User: Here is the target, a MaoC-like domain-containing protein from Planococcaceae: MIELPTIIKNPIAPIDLVKYSGASGDFNEIHTVPAVAQSQGLSGIIVHGMFVMGWAAAAIEEWFPNQQLKSLSVRFQAVTHTETVLKITGTMLTENEGEVWIEDNQGNSKLKGAFVLKDSQK

And here is the starting minibinder: QNFDEILSFETKNIIIIIYYNKKGKLVIIIYDKKTGKIYRKELDKKPKSFDEILIEFSPIFDNFLFLLQ

Predicted structure:
């Protein structure tokens, strides 16, 4: 089992969510309107789930820039609010198979995933 | 059949699989683990990267957010 370098991301600001809504076409107001998020039982606006998953995929590409991702499977464990610092960690289980996870700075898990790299190299 | 899964997402009650079909169109499959029912939709857009795939999926994911428990 080989530990991969830790990646720390800058806090996600509300403007980043507005930009992501525009880029994705996901204008669900739980991402940009606090009163709407609160009416649905959230303490405030939340980051798009696919934004967080994108950071997992990007971390794998950063760890392995000369290899191609064959697959990424995730278990989404908790919502992420704005201004949260996220830490991305991972391990290799075999030459091509690994795990990735994303936590906040208090150790609360947001996402755990398993990935496979393509067998393009021996 | 033989297809390469590009992305999958699993919760207690739902499995979501995203892949490109033979025509290069993005396909989403949602499997409800409690009922065994399958929802399948083909998207007309052709994203070129994992980031673009995630961007295209984001609105659809929100429809299932409250089923994630």
């Amino acid at each position: 089992m080989i530990e991969l370098p830790t990646i720390i991301k800058n806090p996600i600001a509300p403007i980043d969510l507005v930009k992501y809504s525009g880029a994705s076409g996901d204008f669900n107001e739980i991402h940009t309107v606090p009163a709407v998020a609160q009416s649905q039982g959230l303490s405030g606006i939340i980051v798009h789930g696919m934004f967080v998953m994108g950071w997992a995929a990007a971390a794998i590409e950063e760890w392995f820039p000369n290899q191609q991702l064959k697959s990424l499977s995730v278990r989404f464990q908790a919502v992420t609010h704005t201004e949260t610092v996220l830490k991305i960690t991972g391990t290799m289980l075999t030459e091509n198979e690994g795990e990735v996870w994303i936590e906040d700075n208090q150790g609360n898990s947001k996402l755990k995933g398993a990935f496979v790299l393509k067998d393009s190299q021996k | 059949q033989n297809f390469d899964e590009i992305l999958s997402f699993e919760t207690k009650n739902i499995i979501i699989i995203i892949y490109y079909n033979k025509k290069g169109k993005l396909v989403i499959i949602i499997y409800d683990k409690k009922t065994g029912k399958i929802y399948r939709k083909e998207l007309d857009k052709k994203p070129k990267s994992f980031d673009e795939i995630l961007i295209e999926f984001s609105p659809i994911f929100d429809n299932f957010l409250f089923l994630l428990q």

Where do they meet?

Expert: The binder's first strand pairs with the target strand at Leu72 to Val74. Its helix lies across the target's hydrophobic Met50 and Met53, reaching Tyr20, Ser24 and Asp26. All structures and outcomes here are computed, not measured.

User: What happens with S8G, F9I, I55A and D62E?

Expert: The variant is a poorer predicted binder than the start. Originally, binder Ser8 and Phe9 hold the target strand, Ile55 rests on target Tyr20 and Ser24, and Asp62 hydrogen-bonds to target His31. Glycine may loosen the pairing, but no reliable pose emerges.

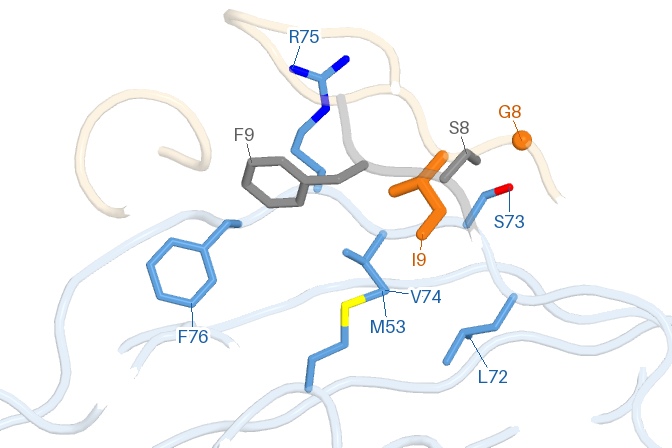
S8G and F9I overlaid on the earlier pose near target Leu72 to Phe76, with old side chains gray, new ones orange and target residues blue. Only one of the repeated predictions is pictured each time, with dashes for its possible hydrogen bonds; the text follows the consensus of the predictions, so the two can differ.

User: And E10D with D62E?

Expert: This pair comes out behind in the prediction. Binder Glu10 forms a salt bridge with target Arg75, which the shorter aspartate might not reach, though the variant's placement is uncertain.

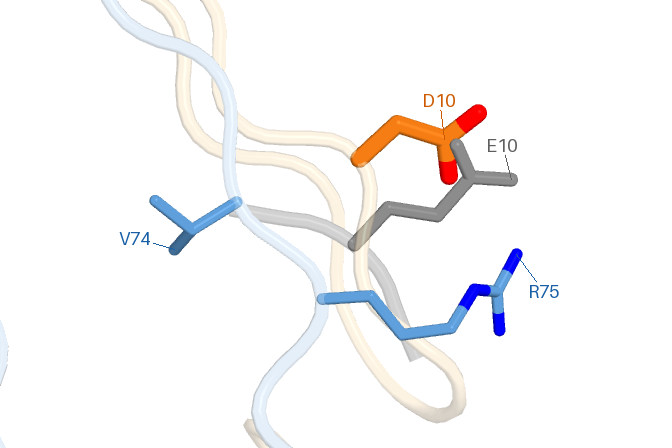
E10D overlaid on the earlier pose beside target Val74 and Arg75.

User: What about E10R and L65F?

Expert: They are inferior by the score. Arginine could repel target Arg75, while phenylalanine enlarges a binder residue that only grazes target Ile30. No dependable structure confirms either effect.

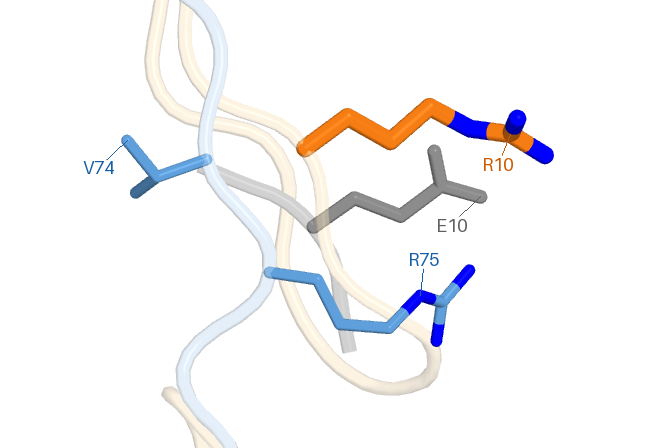
E10R overlaid on the earlier pose beside target Val74 and Arg75.

User: How do E10Q and D62H fare?

Expert: They make a poorer predicted binder. Both remove a negative charge, one paired with target Arg75 and one uncomfortably near target Asp26. The new contacts are unresolved.

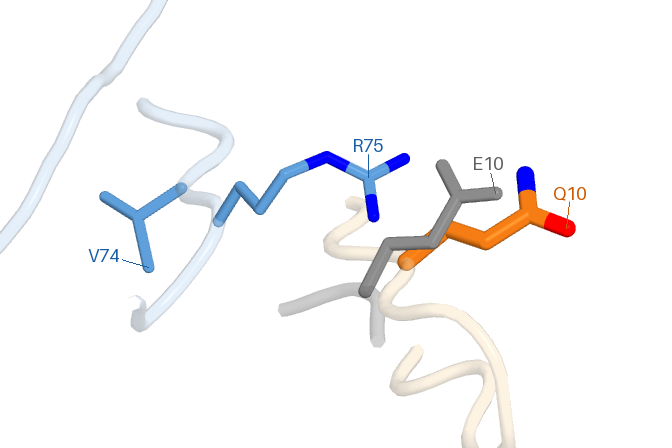
E10Q overlaid on the earlier pose beside target Val74 and Arg75.

User: What do S8N and F61W do?

Expert: The prediction puts them behind. Binder Ser8 hydrogen-bonds to target Ser73, and Phe61 sits against target Gly49, Met50 and Phe76. Tryptophan may be too bulky there, but the pose is unreliable.

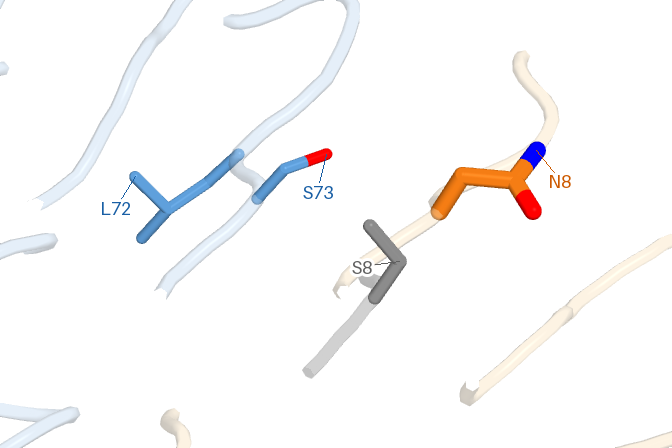
S8N overlaid on the earlier pose beside target Leu72 and Ser73.

User: And E10K with F57Y?

Expert: By the score, this variant is inferior. Lysine reverses the charge facing target Arg75, and tyrosine adds a hydroxyl to a ring that contacts target Met50. Without a trustworthy pose, either could be responsible.

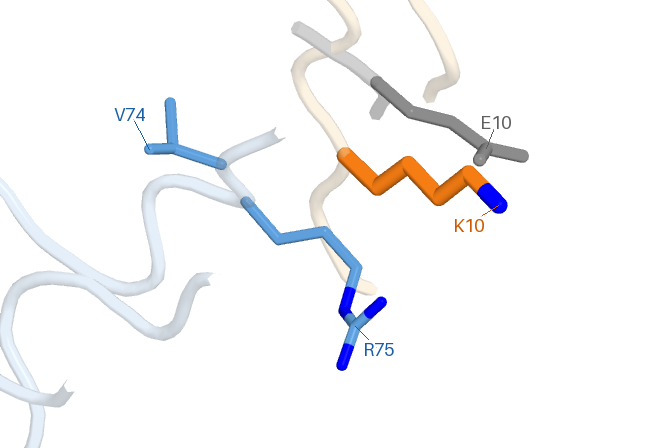
E10K beside target Val74 and Arg75.

User: What about L7V and D62W?

Expert: They come out behind in the prediction, so the start remains the best design so far. Valine shortens the side chain touching target Met53, and tryptophan replaces the aspartate bonded to target His31. Where they would settle is unclear.

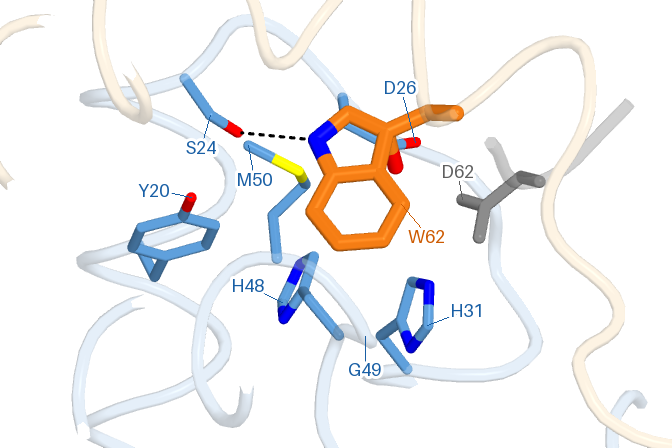
D62W near target Asp26, His31, His48 and Met50.

User: What happens with S8E, F9I, D51R and F61V?

Expert: This is a better predicted binder, and all four edits carry forward. Binder Glu8 keeps the backbone pairing and adds packing on target Ser73. Ile9 touches target Met50 and Met53 as well as Phe9's partners, Val74 and Phe76. Binder Val61 retains only target Met50, and Arg51 has no steady partner. Isoleucine suits strands and may fit this hydrophobic patch better, but F9I also appeared in a losing variant and cannot take sole credit.

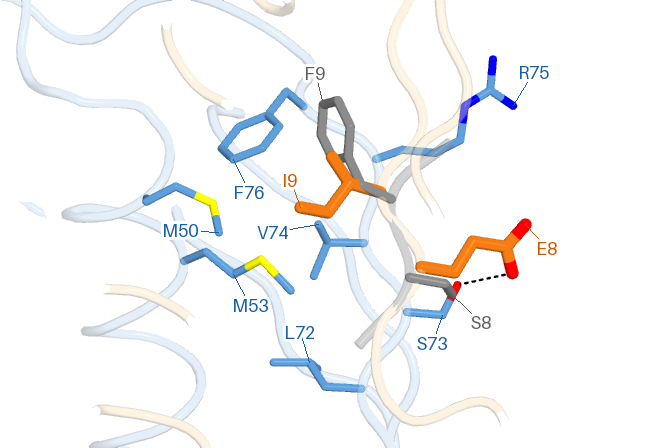
F9I and S8E near target Met50, Met53 and Leu72 to Phe76.

User: How about L54I and S58T?

Expert: They are superior by the score, and both stay. Binder Ile54 adds target Gly54 to leucine's contacts with Met50 and Met53. Binder Thr58 hydrogen-bonds to target Tyr20, where serine bonded to Asp26, and packs against Tyr20, Ser24, Asp26 and Met50. Having both a hydroxyl and a methyl plausibly suits this partly polar spot.

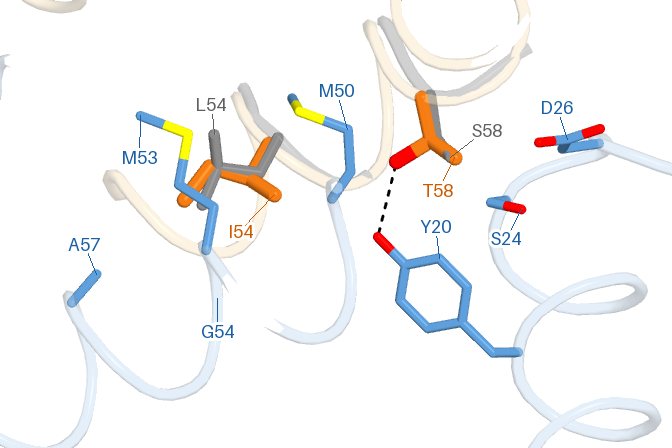
S58T and L54I near target Tyr20, Ser24, Asp26, Met50, Met53 and Gly54.

User: And S49T with D62E?

Expert: The pair comes out ahead in the prediction and is kept. Binder position 49 has no stable target contact either way. Glu62 preserves aspartate's hydrogen bonds to the backbone of target Gly49 and Met50, and adds packing on Asp26 and Met50. Its reach may help despite the like charge of Asp26, although D62E was also in losing variants of the start.

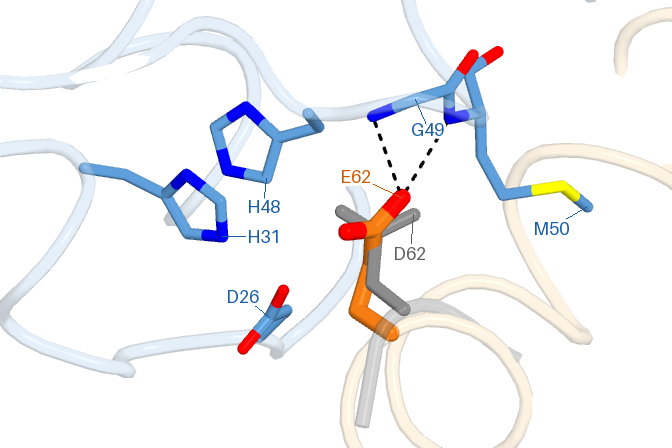
D62E near target Asp26, His31, His48, Gly49 and Met50.

User: What do L7M and L65E do?

Expert: They give a better predicted binder, now the best design so far. Binder Met7 keeps target Met53 but loses Leu72, and Glu65 gives up leucine's contact with target Phe76. Those losses don't explain the gain, but rearrangement might: binder Thr11 now meets target Phe76, Phe50 reaches target Leu72, and Glu62 trades its bonds to the target backbone for one to His31.

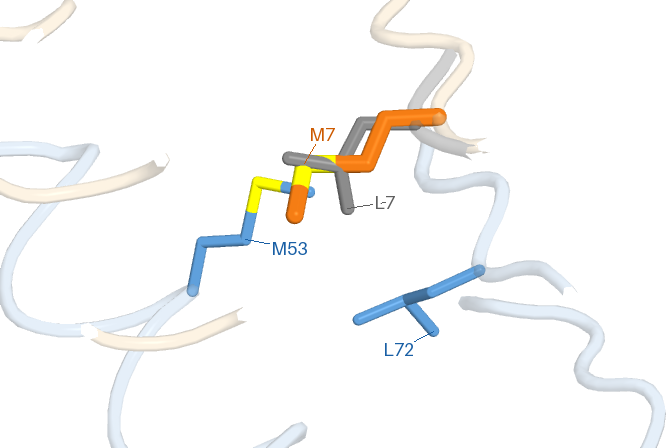
L7M beside target Met53 and Leu72.

User: What about E5R and F66Y?

Expert: The score marks them inferior, so neither stays. Binder position 5 only brushes the target strand in either form. Tyr66 loses phenylalanine's packing on target Ile30, and binder Leu67 leaves target Leu42. The added hydroxyl may unsettle the tail's hydrophobic contacts.

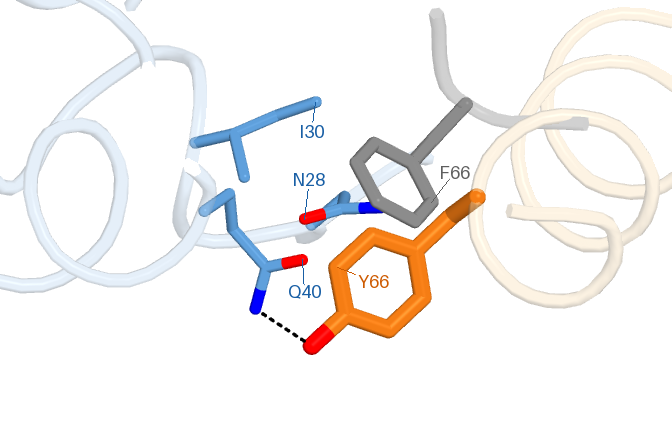
F66Y near target Asn28, Ile30 and Gln40.

User: How do F3G, I55L and P59N fare?

Expert: They come out ahead in the prediction and join the best design so far. Binder Leu55 adds target Ala23 to isoleucine's contacts with Tyr20 and Ser24. Asn59 touches target Gly25 and Asp26 as proline did, and position 3 stays off the interface. Binder Arg51 gains packing on target Glu61. Leucine and asparagine may also suit the helix better than their predecessors.

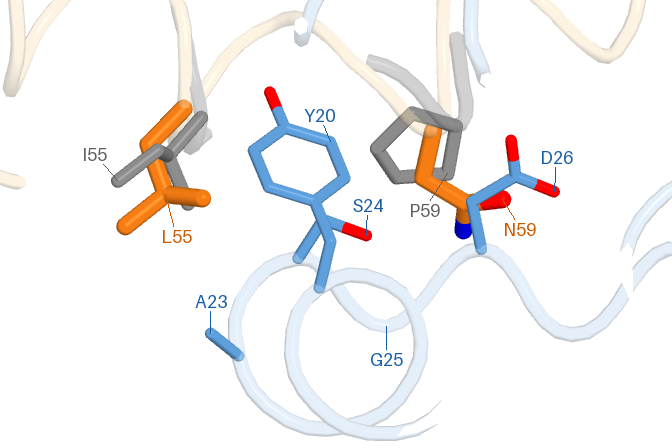
I55L and P59N near target Tyr20 and Ala23 to Asp26.

User: And I54M with N59Y?

Expert: This is a far poorer predicted binder, and it is dropped. Binder Met54 keeps isoleucine's partners, but Tyr59 loses target Gly25, and Arg51 loses target Ala58 and its salt bridge to Glu61. The longer side chains may shift the helix.

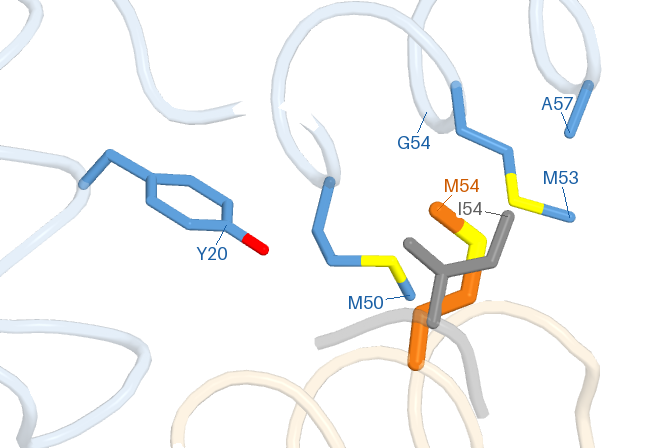
I54M near target Tyr20, Met50, Met53, Gly54 and Ala57.

User: What happens with E8L, F50M, N59H and L68Q?

Expert: The variant falls far behind in the prediction. Binder Leu8 and His59 keep their predecessors' contacts. However, methionine at binder position 50 loses target Leu72, and Gln68 abandons leucine's packing on target Gly49, Met50 and Phe76. Weakening these hydrophobic contacts is a plausible cause.

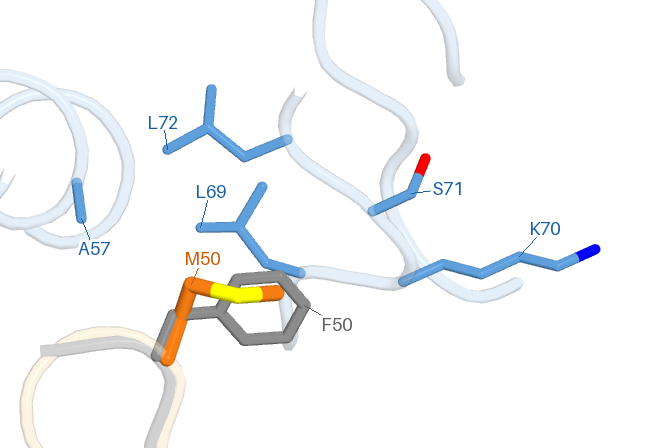
F50M near target Ala57 and Leu69 to Leu72.

User: What about E10D and G24D?

Expert: They are far inferior by the score. Binder Asp10 keeps glutamate's backbone bonds to target Val74 and Phe76, and even adds a salt bridge to Arg75, which Glu10 no longer makes. Binder Gln69 loses target Ala78, but the contacts hardly explain the drop. Binder position 24 lies off the interface, so replacing its glycine might strain the fold.

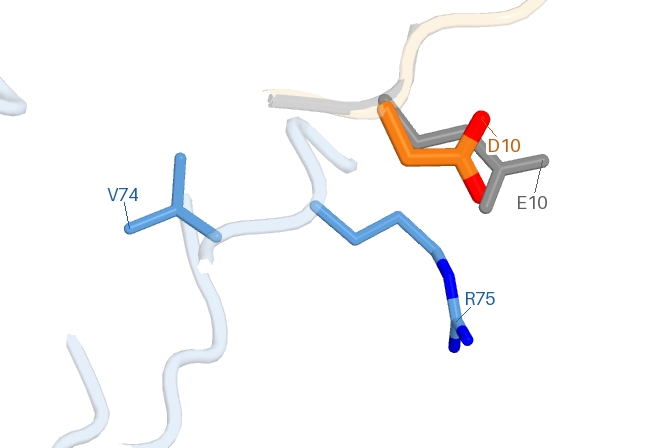
E10D beside target Val74 and Arg75.

User: And E10D with E65I?

Expert: This makes a poorer predicted binder. Here binder Asp10 loses both the backbone bond to target Phe76 and the packing on Arg75. Binder Ile65 gains Phe76 while Thr11 loses it, and Glu62 releases target His31. The new hydrophobic contact apparently fails to compensate.

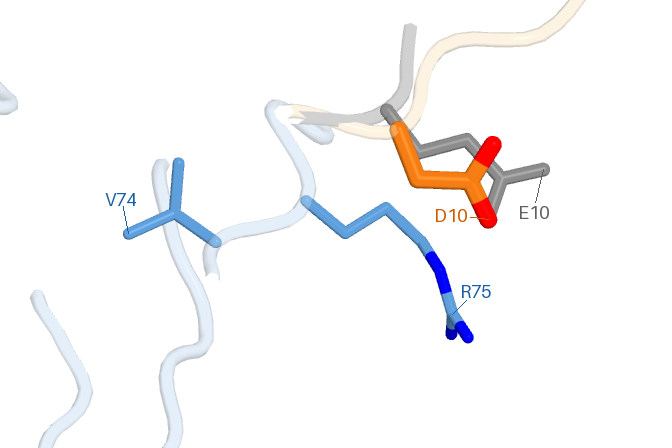
E10D beside target Val74 and Arg75.

User: How do I6E, I9F, I54F and N59H do?

Expert: The prediction places them far behind. Binder Glu6 bonds to the backbone of target Lys70 instead of Leu72, and Phe9 loses target Met50 and Phe76. Binder Phe54 gains target Ala57, and His59 trades target Gly25 for a bond to Ser24's backbone, but Phe50 leaves target Ser71 and Leu72. The added rings may crowd the interface and displace the strand.

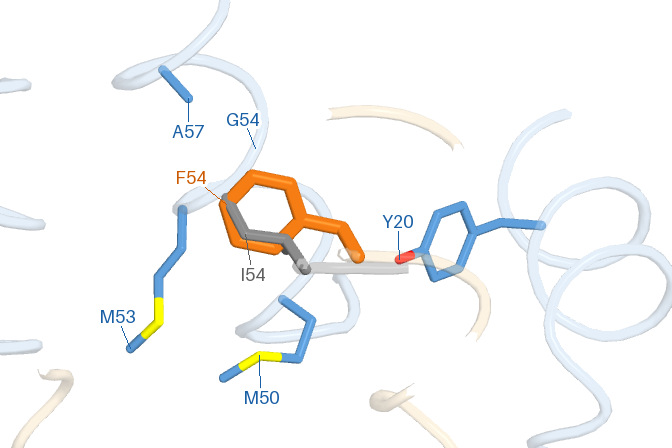
I54F near target Tyr20, Met50, Met53, Gly54 and Ala57.

User: Which design is best overall?

Expert: The variant that added F3G, I55L and P59N to the edits kept before it. It is far superior to the start by the score, with a confidently modelled interface.

Its sequence is: QNGDEIMEIETKNIIIIIYYNKKGKLVIIIYDKKTGKIYRKELDKKPKTFREIILEFTNIVENFEFLLQ

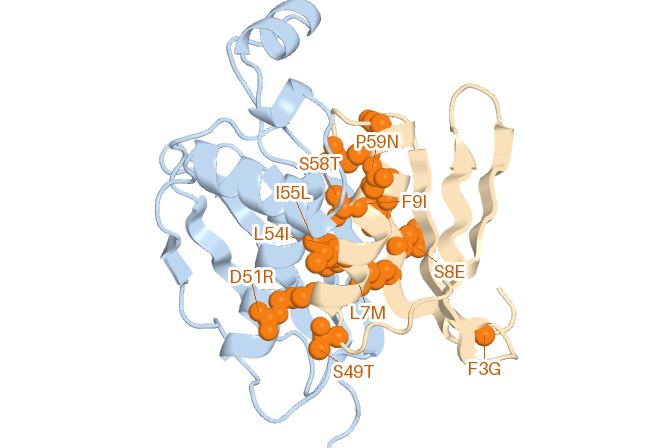
The final complex, with the target pale blue, the binder pale orange and side chains that differ from the start as orange spheres.

User: What does this target want from a binder?

Expert: The predictions favor a strand at binder positions 6 to 10 that pairs with target Leu72, Val74 and Phe76, with glutamate at position 10 beside target Arg75. Around target Met50 and Met53, they favor nonaromatic hydrophobic side chains: the binder's Met7, Ile9, Ile54 and Val61. Binder Phe50 supplies a ring against target Leu69 and Leu72.

Along the helix, they favor Arg51 opposite target Glu61, Leu55 and the hydrogen-bonding Thr58 against target Tyr20, a modest polar Asn59 by target Gly25, and Glu62 reaching target His31. In the tail, hydrophobic Phe66, Leu67 and Leu68 cover target Ile30, Leu42 and Phe76.

Because edits always came in groups, these preferences are inferences. With that caveat, the predictions argue against replacing binder Glu10 or Gly24, putting rings at binder positions 9, 54 or 59, and making positions 66 or 68 more polar.